# How a Nanobody Meets the Nucleoid-Associated Protein FBFL15_1705

The target is nucleoid-associated protein FBFL15_1705 from *Flavobacterium branchiophilum*, possibly one domain of it.

Target sequence: MDLMGMMGKLRDTQQKMEDTKKRLDQVLIDQKSSDGFLKVSVTANGSINSLTIAEALMEDKDQLEDYLILTINKALAEAKKVNQAEMDAVTKIDMPMMPGMEDLFK

Starting nanobody, the first reference: QVQLQESGGGLVQAGGSLRLSCTVSGRTSSIKYMGWFRQAAGKGREFVAAMKWSGRTTYHTDSVKGRFTISKDSAKNTMYLQMNSLKPEDTAVYYCAHGGRLLGLVDGSGVYNWGQGTQVTVSS

Structure prediction before any mutation:
């Protein structure tokens, strides 16, 4: 593969990464509190899509805040895992590599 | 001043059940949240479950969800942890605790008082 072919490969990978980012806006991660009183949906890009709050949480402001923090942070952590895995898969597939070098990039 | 005393620990085979108790004494009217923690040998203390003392909300860590249930008997000032489908990984010293906020119990930063602990050992 000559230099021009390598440059074309890099441009294609960059485009696939941008396309993947756009697609990940449509990938939803759902999380809920263990008692089910709070449900959260986020995109794989870390945007909050929806919240559903049970009446039982509305009676205590401090409790509602703590449930929100716990459940939203859990959803965002999972979204980050999904995002990273999808972006890594794009880079790994399209990168030209010499045989035996793949273990160095794990 | 709130004092906490755990009981009900012991040796049990994998797949078995135990119920832990935490008796609460002292200024019990000031209690907002009660919880269970555990500490396996060589590890830090980790959150297991919590409940609002004057309410119906409960919160369990993912590793025990569906297997462990936190509950109380207000007449006896006693909190329980029903542990079903026990695994060797559940082996630890179990502590009861209380605090002012759920988040403070979950991250361990807002515990007001700890019990002395009760050993649970799950054999395979």
């Amino acid at each position: 593969m000559d230099l021009m072919g390598m440059m074309g490969k890099l441009r294609d990978t960059q485009q696939k990464m941008e396309d993947t980012k756009k697609r990940l806006d449509q990938v939803l991660i759902d999380q809920k509190s263990s008692d089910g009183f709070l449900k959260v949906s986020v995109t794989a890009n870390g945007s909050i899509n929806s919240l559903t709050i049970a009446e039982a949480l509305m009676e205590d402001k401090d409790q509602l805040e703590d449930y929100l923090i716990l459940t939203i942070n859990k959803a965002l952590a999972e979204a980050k895992k999904v995002n990273q895995a999808e972006m890594d898969a794009v880079t790994k597939i399209d990168m030209p590599m010499m045989p035996g070098m793949e273990d160095l990039f794990k | 001043q709130v004092q906490l005393q755990e009981s009900g620990g012991g040796l049990v085979q994998a797949g078995g059940s135990l119920r832990l108790s935490c008796t609460v004494s002292g200024r019990t009217s000031s209690i907002k949240y009660m919880g269970w923690f555990r500490q396996a040998a060589g590890k830090g203390r980790e959150f297991v479950a919590a409940m609002k003392w004057s309410g119906r909300t409960t919160y369990h860590t993912d590793s025990v969800k569906g297997r462990f249930t936190i509950s109380k008997d207000s007449a006896k000032n006693t909190m329980y942890l029903q542990m079903n489908s026990l695994k060797p990984e559940d082996t630890a010293v179990y502590y009861c605790a209380h605090g002012g906020r759920l988040l403070g119990l979950v991250d361990g930063s807002g515990v007001y008082n700890w019990g002395q602990g009760t050993q649970v050992t799950v054999s395979s």

Nothing here is measured in a laboratory: the structures are computed, and each effect is called from how a structure prediction model rates the interface. Residues are numbered sequentially along each chain, not by an antibody scheme.

## The three loops over Tyr67 and Leu70

Trial 1 combines Y33L in CDR1, Y59K in CDR2 and L102F in CDR3. In the reference, binder Tyr33 only grazes target Asp60 and Gln63, while Tyr59 lies against target Leu70. Leu102 packs on target Tyr67 and Leu70, and its backbone hydrogen-bonds to Asp66. Placed in the reference, the trio is predicted to shift binding unfavorably, and by a large margin, so the reference stands. The model offers no trustworthy placement, so new contacts cannot be read. One likely factor is Y59K, which puts a charge where a ring had covered greasy Leu70.

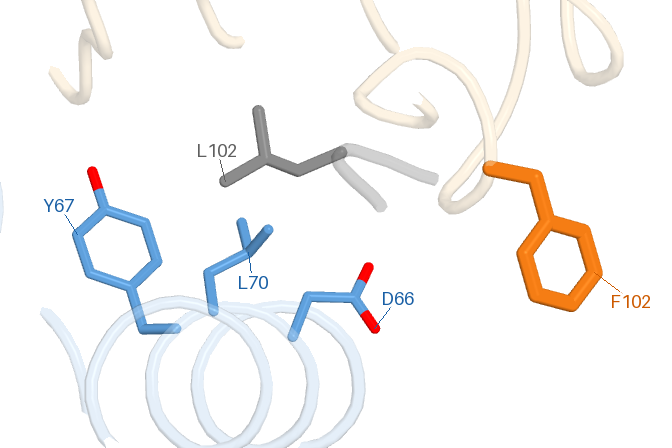
L102F laid onto the earlier design's pose, near target Asp66, Tyr67 and Leu70, with the old side chain gray, the new one orange and the target's residues blue. Only one of the repeated predictions is pictured each time, with dashes for its possible hydrogen bonds; the description keeps to bonds found in a majority of the models.

Trial 2 evaluates T57E, L103Y and V106T. Binder Thr57 packs on target Phe37, Gln63 and Tyr67 and hydrogen-bonds to Gln63. Leu103 packs on target Asp66, Ile69 and Leu70, with a backbone hydrogen bond to Asp66, and Val106 rests on Leu70. This binder is predicted to bind much more weakly than the reference, which is kept. Its docking is too uncertain to interpret contact by contact. T57E probably contributes, since it brings a negative charge to a target surface already rich in acids.

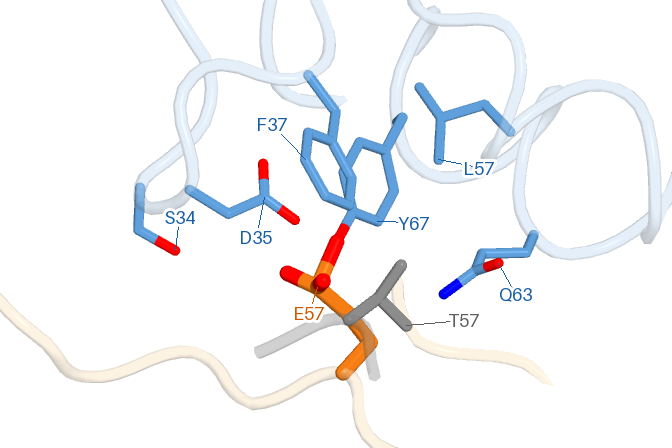
T57E near target Phe37, Leu57, Gln63 and Tyr67.

## CDR2 beside Phe37

Trial 3 brings together K52S, R56D and T57I. Binder Lys52 forms a salt bridge with target Asp60, Arg56 lies just within reach of Phe37, and Thr57 makes the contacts described above. In this variant, predicted recognition of the target is poorer than in the reference, which remains in place. The whole pose moves: Ser52 has no lasting contact, Asp56 bonds to target Asp30 and Gln31 but sits near the like-charged Glu78, and Ile57 now packs on Glu78. Arg101 also loses its salt bridge with target Asp62. Losing the Lys52 charge pair may help to loosen the original placement.

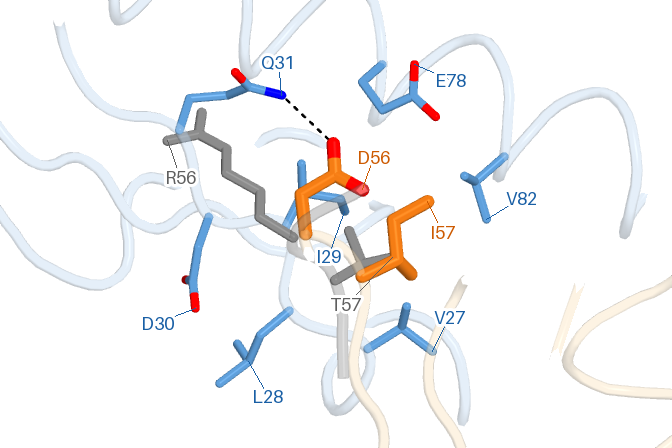
T57I and R56D, with the old binder laid onto the new pose, near target Asp30, Gln31 and Glu78.

Trial 4 joins Y33K, T57K and L103I. The residues replaced are Tyr33, at the edge of target Asp60 and Gln63; Thr57, against Phe37, Gln63 and Tyr67; and Leu103, over Asp66, Ile69 and Leu70. The combination is predicted to be strongly unfavorable for binding, and the reference does not change. No dependable pose emerges. Lysine at 57 is a plausible part of the problem, because a charged chain is a poor partner for the rings of target Phe37 and Tyr67.

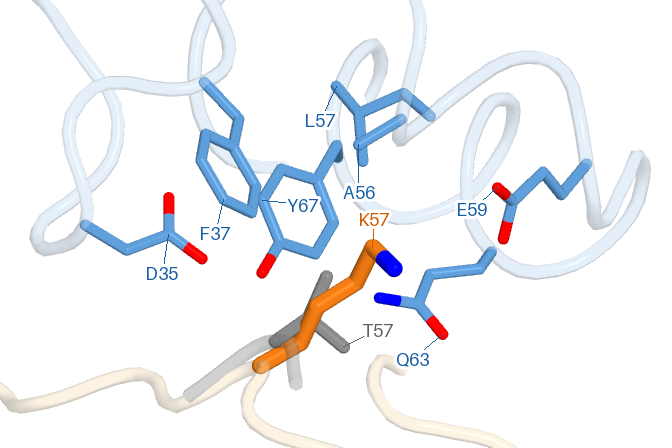
T57K near target Phe37, Leu57, Gln63 and Tyr67.

Trial 5 pairs T57F with T58Y. Binder Thr57 has its packing and its Gln63 hydrogen bond; Thr58 contributes backbone hydrogen bonds to target Asp35 and Tyr67. Swap in both mutations and the binder ends up, by prediction, a stronger binder, and this pair becomes the new reference. Phe57 gives up the Gln63 hydrogen bond but packs on target Phe37, Ala56, Leu57, Gln63 and Tyr67. Tyr58 packs on Ser34 and Asp35 and keeps the backbone bond to Asp35. Lys52 also gains packing and a hydrogen bond at Gln63. The larger nonpolar surface of Phe57 likely helps, though the two mutations are not separated.

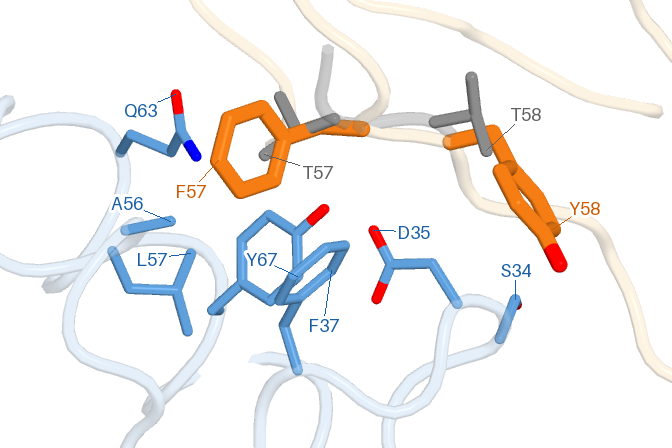
T57F and T58Y near target Ser34, Asp35, Phe37, Leu57 and Tyr67.

## Lys52 between Asp60 and Gln63

Trial 6 tests K52R, F57Y and L102N. In the new reference, binder Lys52 bridges to target Asp60 and also bonds to and packs on Gln63. Phe57 covers the patch from Phe37 to Tyr67, and Leu102 sits on Tyr67 and Leu70. For this variant, the interface with the target is predicted to bind far worse, and the reference is retained. The model cannot place the binder reliably. Asparagine at 102 is a reasonable suspect, being polar where the target offers Leu70.

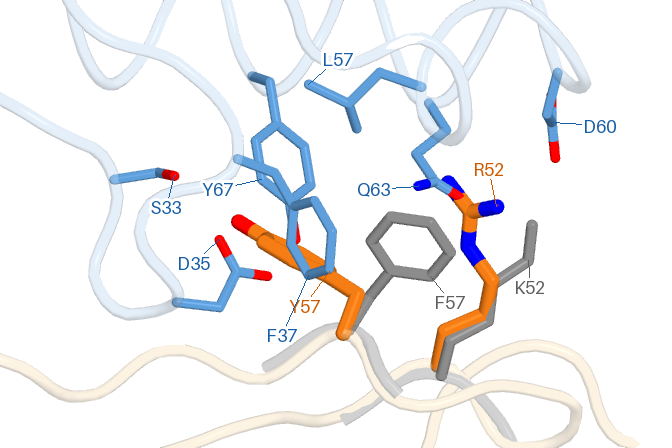
F57Y and K52R laid onto the earlier design's pose, near target Phe37, Asp60, Gln63 and Tyr67.

Trial 7 places K52L, F57Y and L103I in the reference, changing the same Lys52 and Phe57 along with Leu103 on target Asp66, Ile69 and Leu70. The set is predicted to shift binding unfavorably, again by a large margin, and is not carried forward. Yet Tyr57 keeps all of Phe57's packing and adds a hydrogen bond to the backbone of target Ala56, and Ile103 keeps every contact of Leu103. What disappears is at 52, where leucine merely brushes Gln63. Loss of the positive charge facing Asp60 is the likeliest cause.

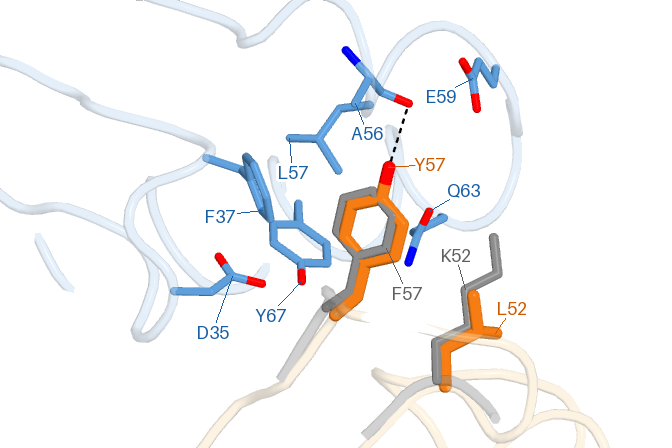
F57Y and K52L near target Phe37, Ala56, Leu57, Gln63 and Tyr67.

## Arg101 among the acids

Trial 8 evaluates Y58T, R101H and L103Y. Binder Tyr58 packs on target Ser34 and Asp35, Arg101 forms salt bridges with Asp62, Glu65 and Asp66, and Leu103 packs on Asp66, Ile69 and Leu70. This binder is predicted to bind much more weakly than the reference, which holds. No pose can be trusted. Histidine, shorter than arginine and often uncharged, is probably a poor substitute among three acids, but its share cannot be isolated.

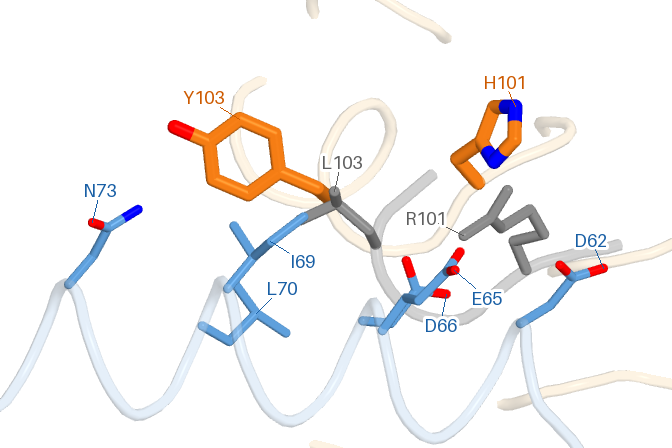
L103Y and R101H near target Asp62, Glu65, Asp66, Ile69 and Leu70.

## CDR2 from Ser34 to Leu70

Trial 9 changes F57V and Y59L. Binder Phe57 packs on target Phe37, Ala56, Leu57, Gln63 and Tyr67; Tyr59 packs on Leu70. In this variant, predicted recognition of the target is far poorer than in the reference, which stays. Val57 touches only Phe37 and Tyr67, while Leu59 moves to Ser34 and Tyr67. Valine is probably too small to cover the patch that phenylalanine fills.

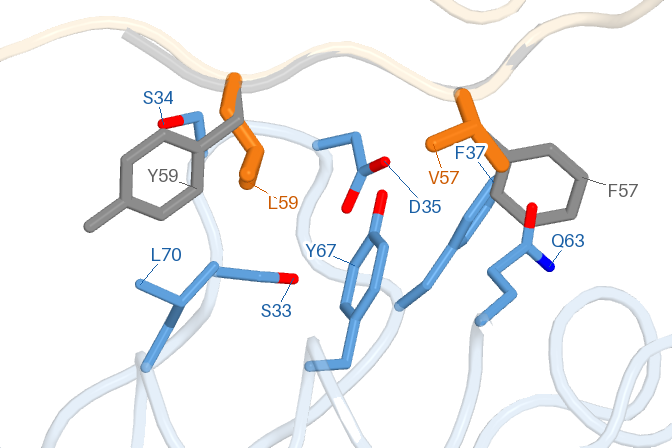
F57V and Y59L near target Ser34, Phe37, Gln63, Tyr67 and Leu70.

Trial 10 introduces Y33I, F57L and L102V. Here binder Tyr33 hydrogen-bonds to target Gln63, Phe57 has its five packing partners, and Leu102 packs on Tyr67 and Leu70. The set is predicted to be neutral for binding, so the reference is unchanged. Leu57 still reaches Phe37, Ala56, Leu57 and Gln63 on the target. Ile33 packs on Gln63, and Val102 keeps Tyr67 but not Leu70. Lys52 loses its Gln63 contacts, while new backbone bonds form elsewhere. Leucine's size may let it keep most of the patch without a ring.

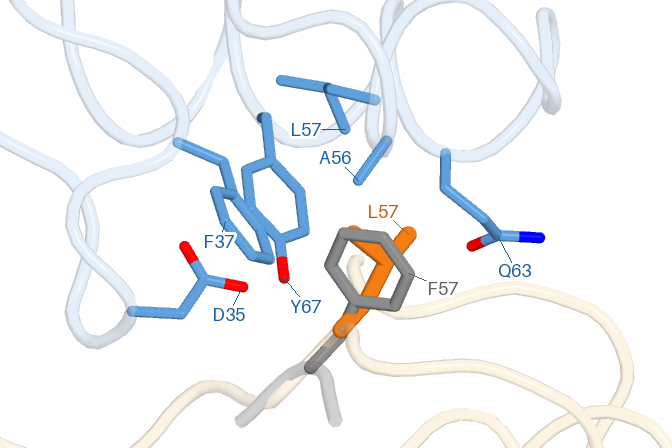
F57L near target Phe37, Ala56, Leu57, Gln63 and Tyr67.

Trial 11 swaps in R56D, F57I and Y58T. Binder Arg56 lightly touches target Asp35 and Phe37, Phe57 spans its patch, and Tyr58 packs on Ser34 and Asp35. The result is, by prediction, a much weaker binder, and the reference carries on. Asp56 finds no stable partner, Ile57 misses target Ala56 and Leu57, and Thr58 has only a backbone bond to Tyr67. The smaller side chains at 57 and 58 likely leave too much uncovered.

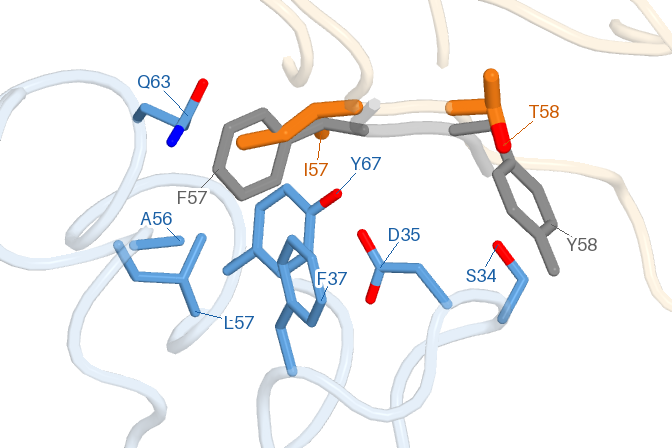
F57I and Y58T near target Ser34, Asp35, Phe37, Ala56 and Leu57.

Trial 12 unites R56P, Y59W and L103I. Binder Arg56 has its light touch on target Asp35 and Phe37, Tyr59 packs on Leu70, and Leu103 packs on Asp66, Ile69 and Leu70. For this variant, the interface with the target is predicted to bind better, and all three mutations enter the new reference. Pro56 packs on Phe37, Trp59 spreads over Ser33, Leu70 and Thr71, and Ile103 repeats the contacts of Leu103. Tyr33 loses its Gln63 bond. Tryptophan's larger surface is a likely contributor, although the trial cannot apportion credit.

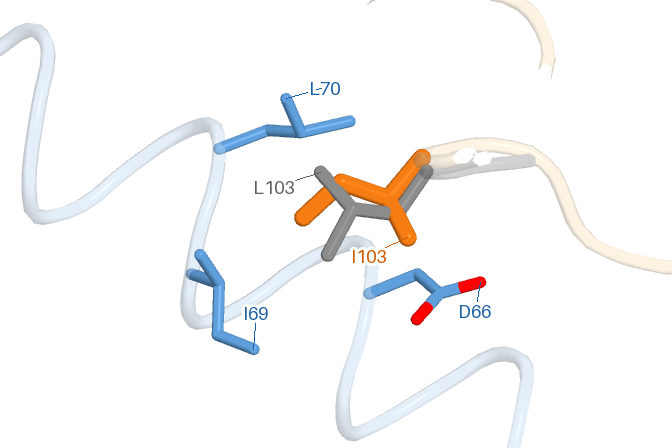
L103I near target Asp66, Ile69 and Leu70.

Trial 13 places K32R, P56Y and Y58R in this reference. Binder Lys32 pairs with target Asp60, Pro56 packs on Phe37, and Tyr58 packs on Ser34 and Asp35. Together they are predicted to shift binding unfavorably, and the reference is kept. Arg32 preserves the salt bridge, but Tyr56 scarcely meets Phe37, and Arg58 retains only the backbone bond to Asp35. Lost packing at 56 and 58 probably outweighs the preserved charge at 32.

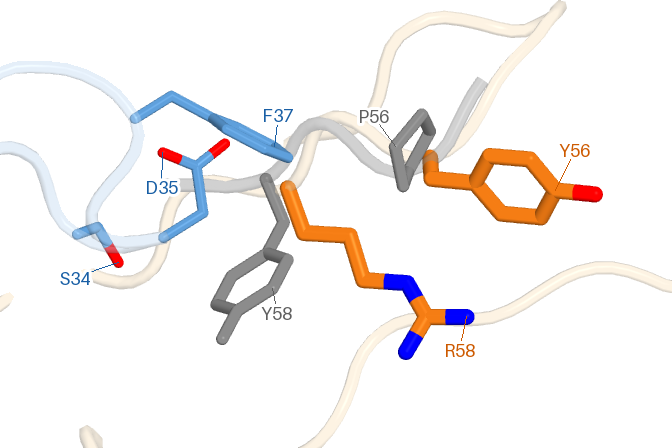
Y58R and P56Y near target Ser34, Asp35 and Phe37.

## Phe37 and the CDR3 tip

Trial 14 evaluates P56F, F57M and L102R. Binder Pro56 packs on target Phe37, Phe57 on the patch around it, and Leu102 on Tyr67 and Leu70. This binder is predicted to bind much more weakly than the reference, which persists. The computed arrangement is too unsure to describe. Arginine at 102 plausibly hurts by setting a charge against Leu70.

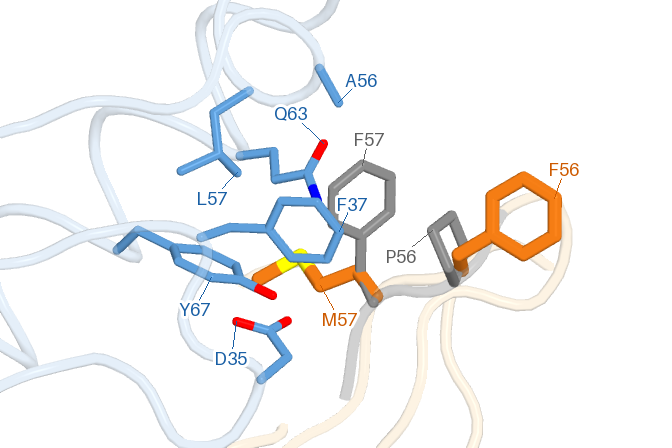
F57M and P56F laid onto the earlier design's pose, near target Phe37, Ala56, Leu57 and Tyr67.

Trial 15 applies P56G, F57T and W59Y, altering the contacts with target Phe37, the patch beneath Phe57, and Trp59's packing on Ser33, Leu70 and Thr71. In this variant, predicted recognition of the target is poorer than in the reference, which continues. Gly56 hardly meets Phe37. Thr57 packs on Phe37 and Gln63 and regains a Gln63 hydrogen bond, and Tyr59 keeps only Leu70. All three replacements are smaller, and the lost packing likely costs more than the hydrogen bond returns.

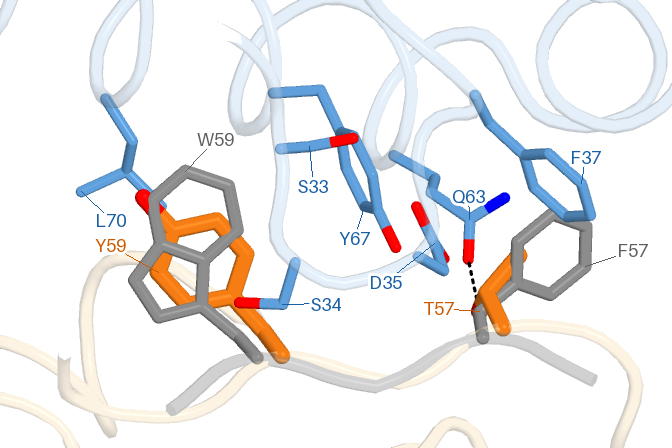
F57T and W59Y near target Ser33, Phe37, Gln63, Tyr67 and Leu70.

Trial 16 includes Y58V, R101K and V106T. Binder Tyr58 packs on target Ser34 and Asp35, Arg101 bridges to Asp62, Glu65 and Asp66, and Val106 packs on Leu70. The combination is predicted to be unfavorable for binding, so the reference stays. Val58 holds Asp35 but not Ser34, Lys101 bridges to Asp66 alone, and Thr106 has little hold on Leu70. Fewer charge pairs at 101 may be a main cost.

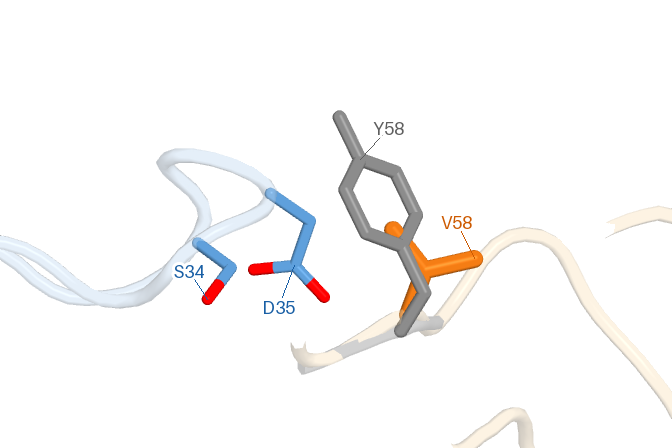
Y58V near target Ser34 and Asp35.

## Lys52 and position 57 together

Trial 17 swaps in K52S and F57T. Binder Lys52 bridges to target Asp60 and contacts Gln63; Phe57 covers Phe37, Ala56, Leu57, Gln63 and Tyr67. The outcome is, by prediction, a weaker binder, and neither mutation is adopted. Ser52 barely reaches Gln63. Thr57 bonds to Gln63 but no longer touches target Ala56 or Leu57. The loss of a charge and of nonpolar surface both offer plausible reasons.

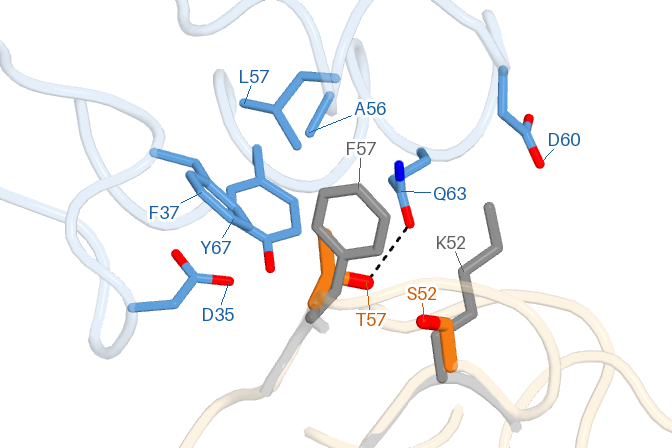
F57T and K52S near target Phe37, Ala56, Leu57, Asp60 and Gln63.

## Positions 33, 59 and 102

Trial 18 combines Y33H, W59L and L102M. Binder Tyr33 just touches target Gln63, Trp59 packs on Ser33, Leu70 and Thr71, and Leu102 packs on Tyr67 and Leu70. For this variant, the interface with the target is predicted to bind no differently, and the reference remains. His33 bonds to Gln63, Leu59 packs on Ser33 and Tyr67, and Met102 packs on Gln63 and Tyr67. Lys32 loses its salt bridge and Lys52 its Gln63 contacts. The contacts alone do not explain why these losses cost so little.

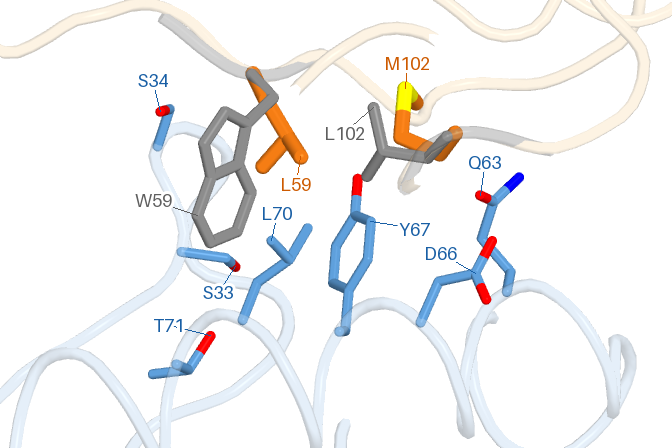
W59L and L102M near target Ser33, Gln63, Tyr67, Leu70 and Thr71.

## Lys52, Tyr58 and position 103

Trial 19 sets K52S, Y58T and I103L in the reference. Binder Lys52 serves target Asp60 and Gln63, Tyr58 packs on Ser34 and Asp35, and Ile103 packs on Asp66, Ile69 and Leu70. The trio is predicted to shift binding unfavorably, and the reference is not replaced. Ser52 makes no lasting contact and Thr58 keeps only its backbone bond to Asp35, while Leu103 matches Ile103 contact for contact. The likelier costs therefore lie at 52 and 58.

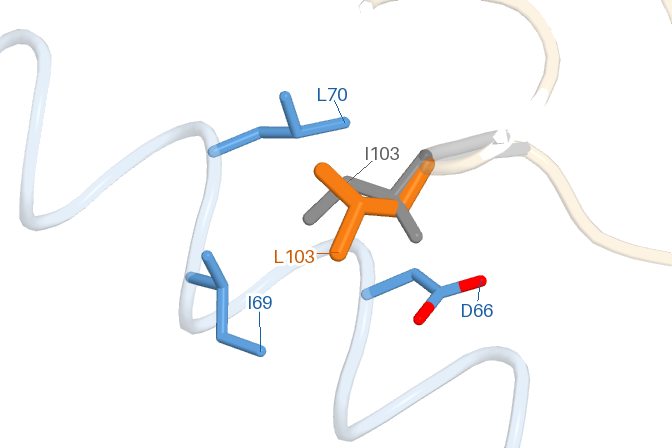
I103L near target Asp66, Ile69 and Leu70.

The overall best is the reference set in trial 12. It carries R56P, T57F, T58Y, Y59W and L103I, and is predicted to bind far better than the starting nanobody.

Best design: QVQLQESGGGLVQAGGSLRLSCTVSGRTSSIKYMGWFRQAAGKGREFVAAMKWSGPFYWHTDSVKGRFTISKDSAKNTMYLQMNSLKPEDTAVYYCAHGGRLIGLVDGSGVYNWGQGTQVTVSS

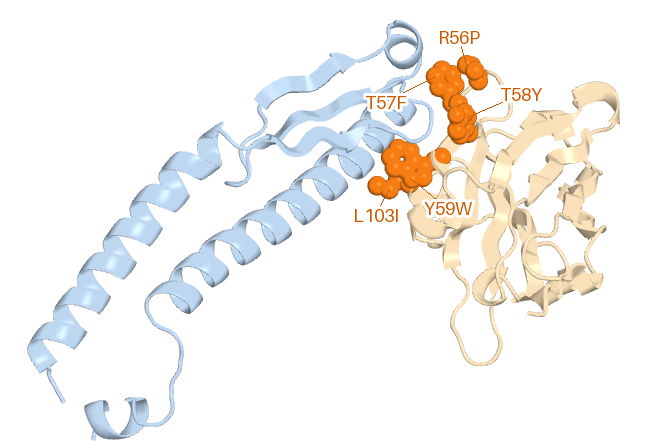
The whole final complex, with the target pale blue, the binder pale orange, and the side chains that differ from the start as orange spheres.

## What this target wants from a binder

The predictions favor a nonpolar side chain at 57 large enough to reach target Ala56 and Leu57 as well as Phe37. Phenylalanine does this and leucine nearly matches it, whereas valine, isoleucine and threonine fall short in their combinations. Tyrosine remains unresolved, because Lys52 changes in both of its trials.

They also favor positive charge opposite the target's acids. Lysine at 52 faces Asp60, and every replacement tried there belongs to a weaker variant. Arginine at 101 serves Asp62, Glu65 and Asp66 better than lysine does, and histidine fares no better in its one trial.

Over Tyr67 and Leu70, position 102 favors an uncharged aliphatic chain: leucine, valine and methionine are tolerated, while asparagine and arginine appear only in much weaker variants. Position 103 accepts leucine or isoleucine with the same contacts. Tyrosine at 58 adds packing on Ser34 and Asp35 that threonine, valine and arginine do not fully keep. Tryptophan at 59 covers the most surface, but leucine can stand in for it in one setting. Proline at 56 suits Phe37 in the best design, though its own share is unproven.

What to avoid, on these predictions, is acid at 56 or 57, charge at 102, and loss of the lysine at 52. Most of these mutations are tested in company, so each lesson is a well-supported expectation rather than an isolated effect.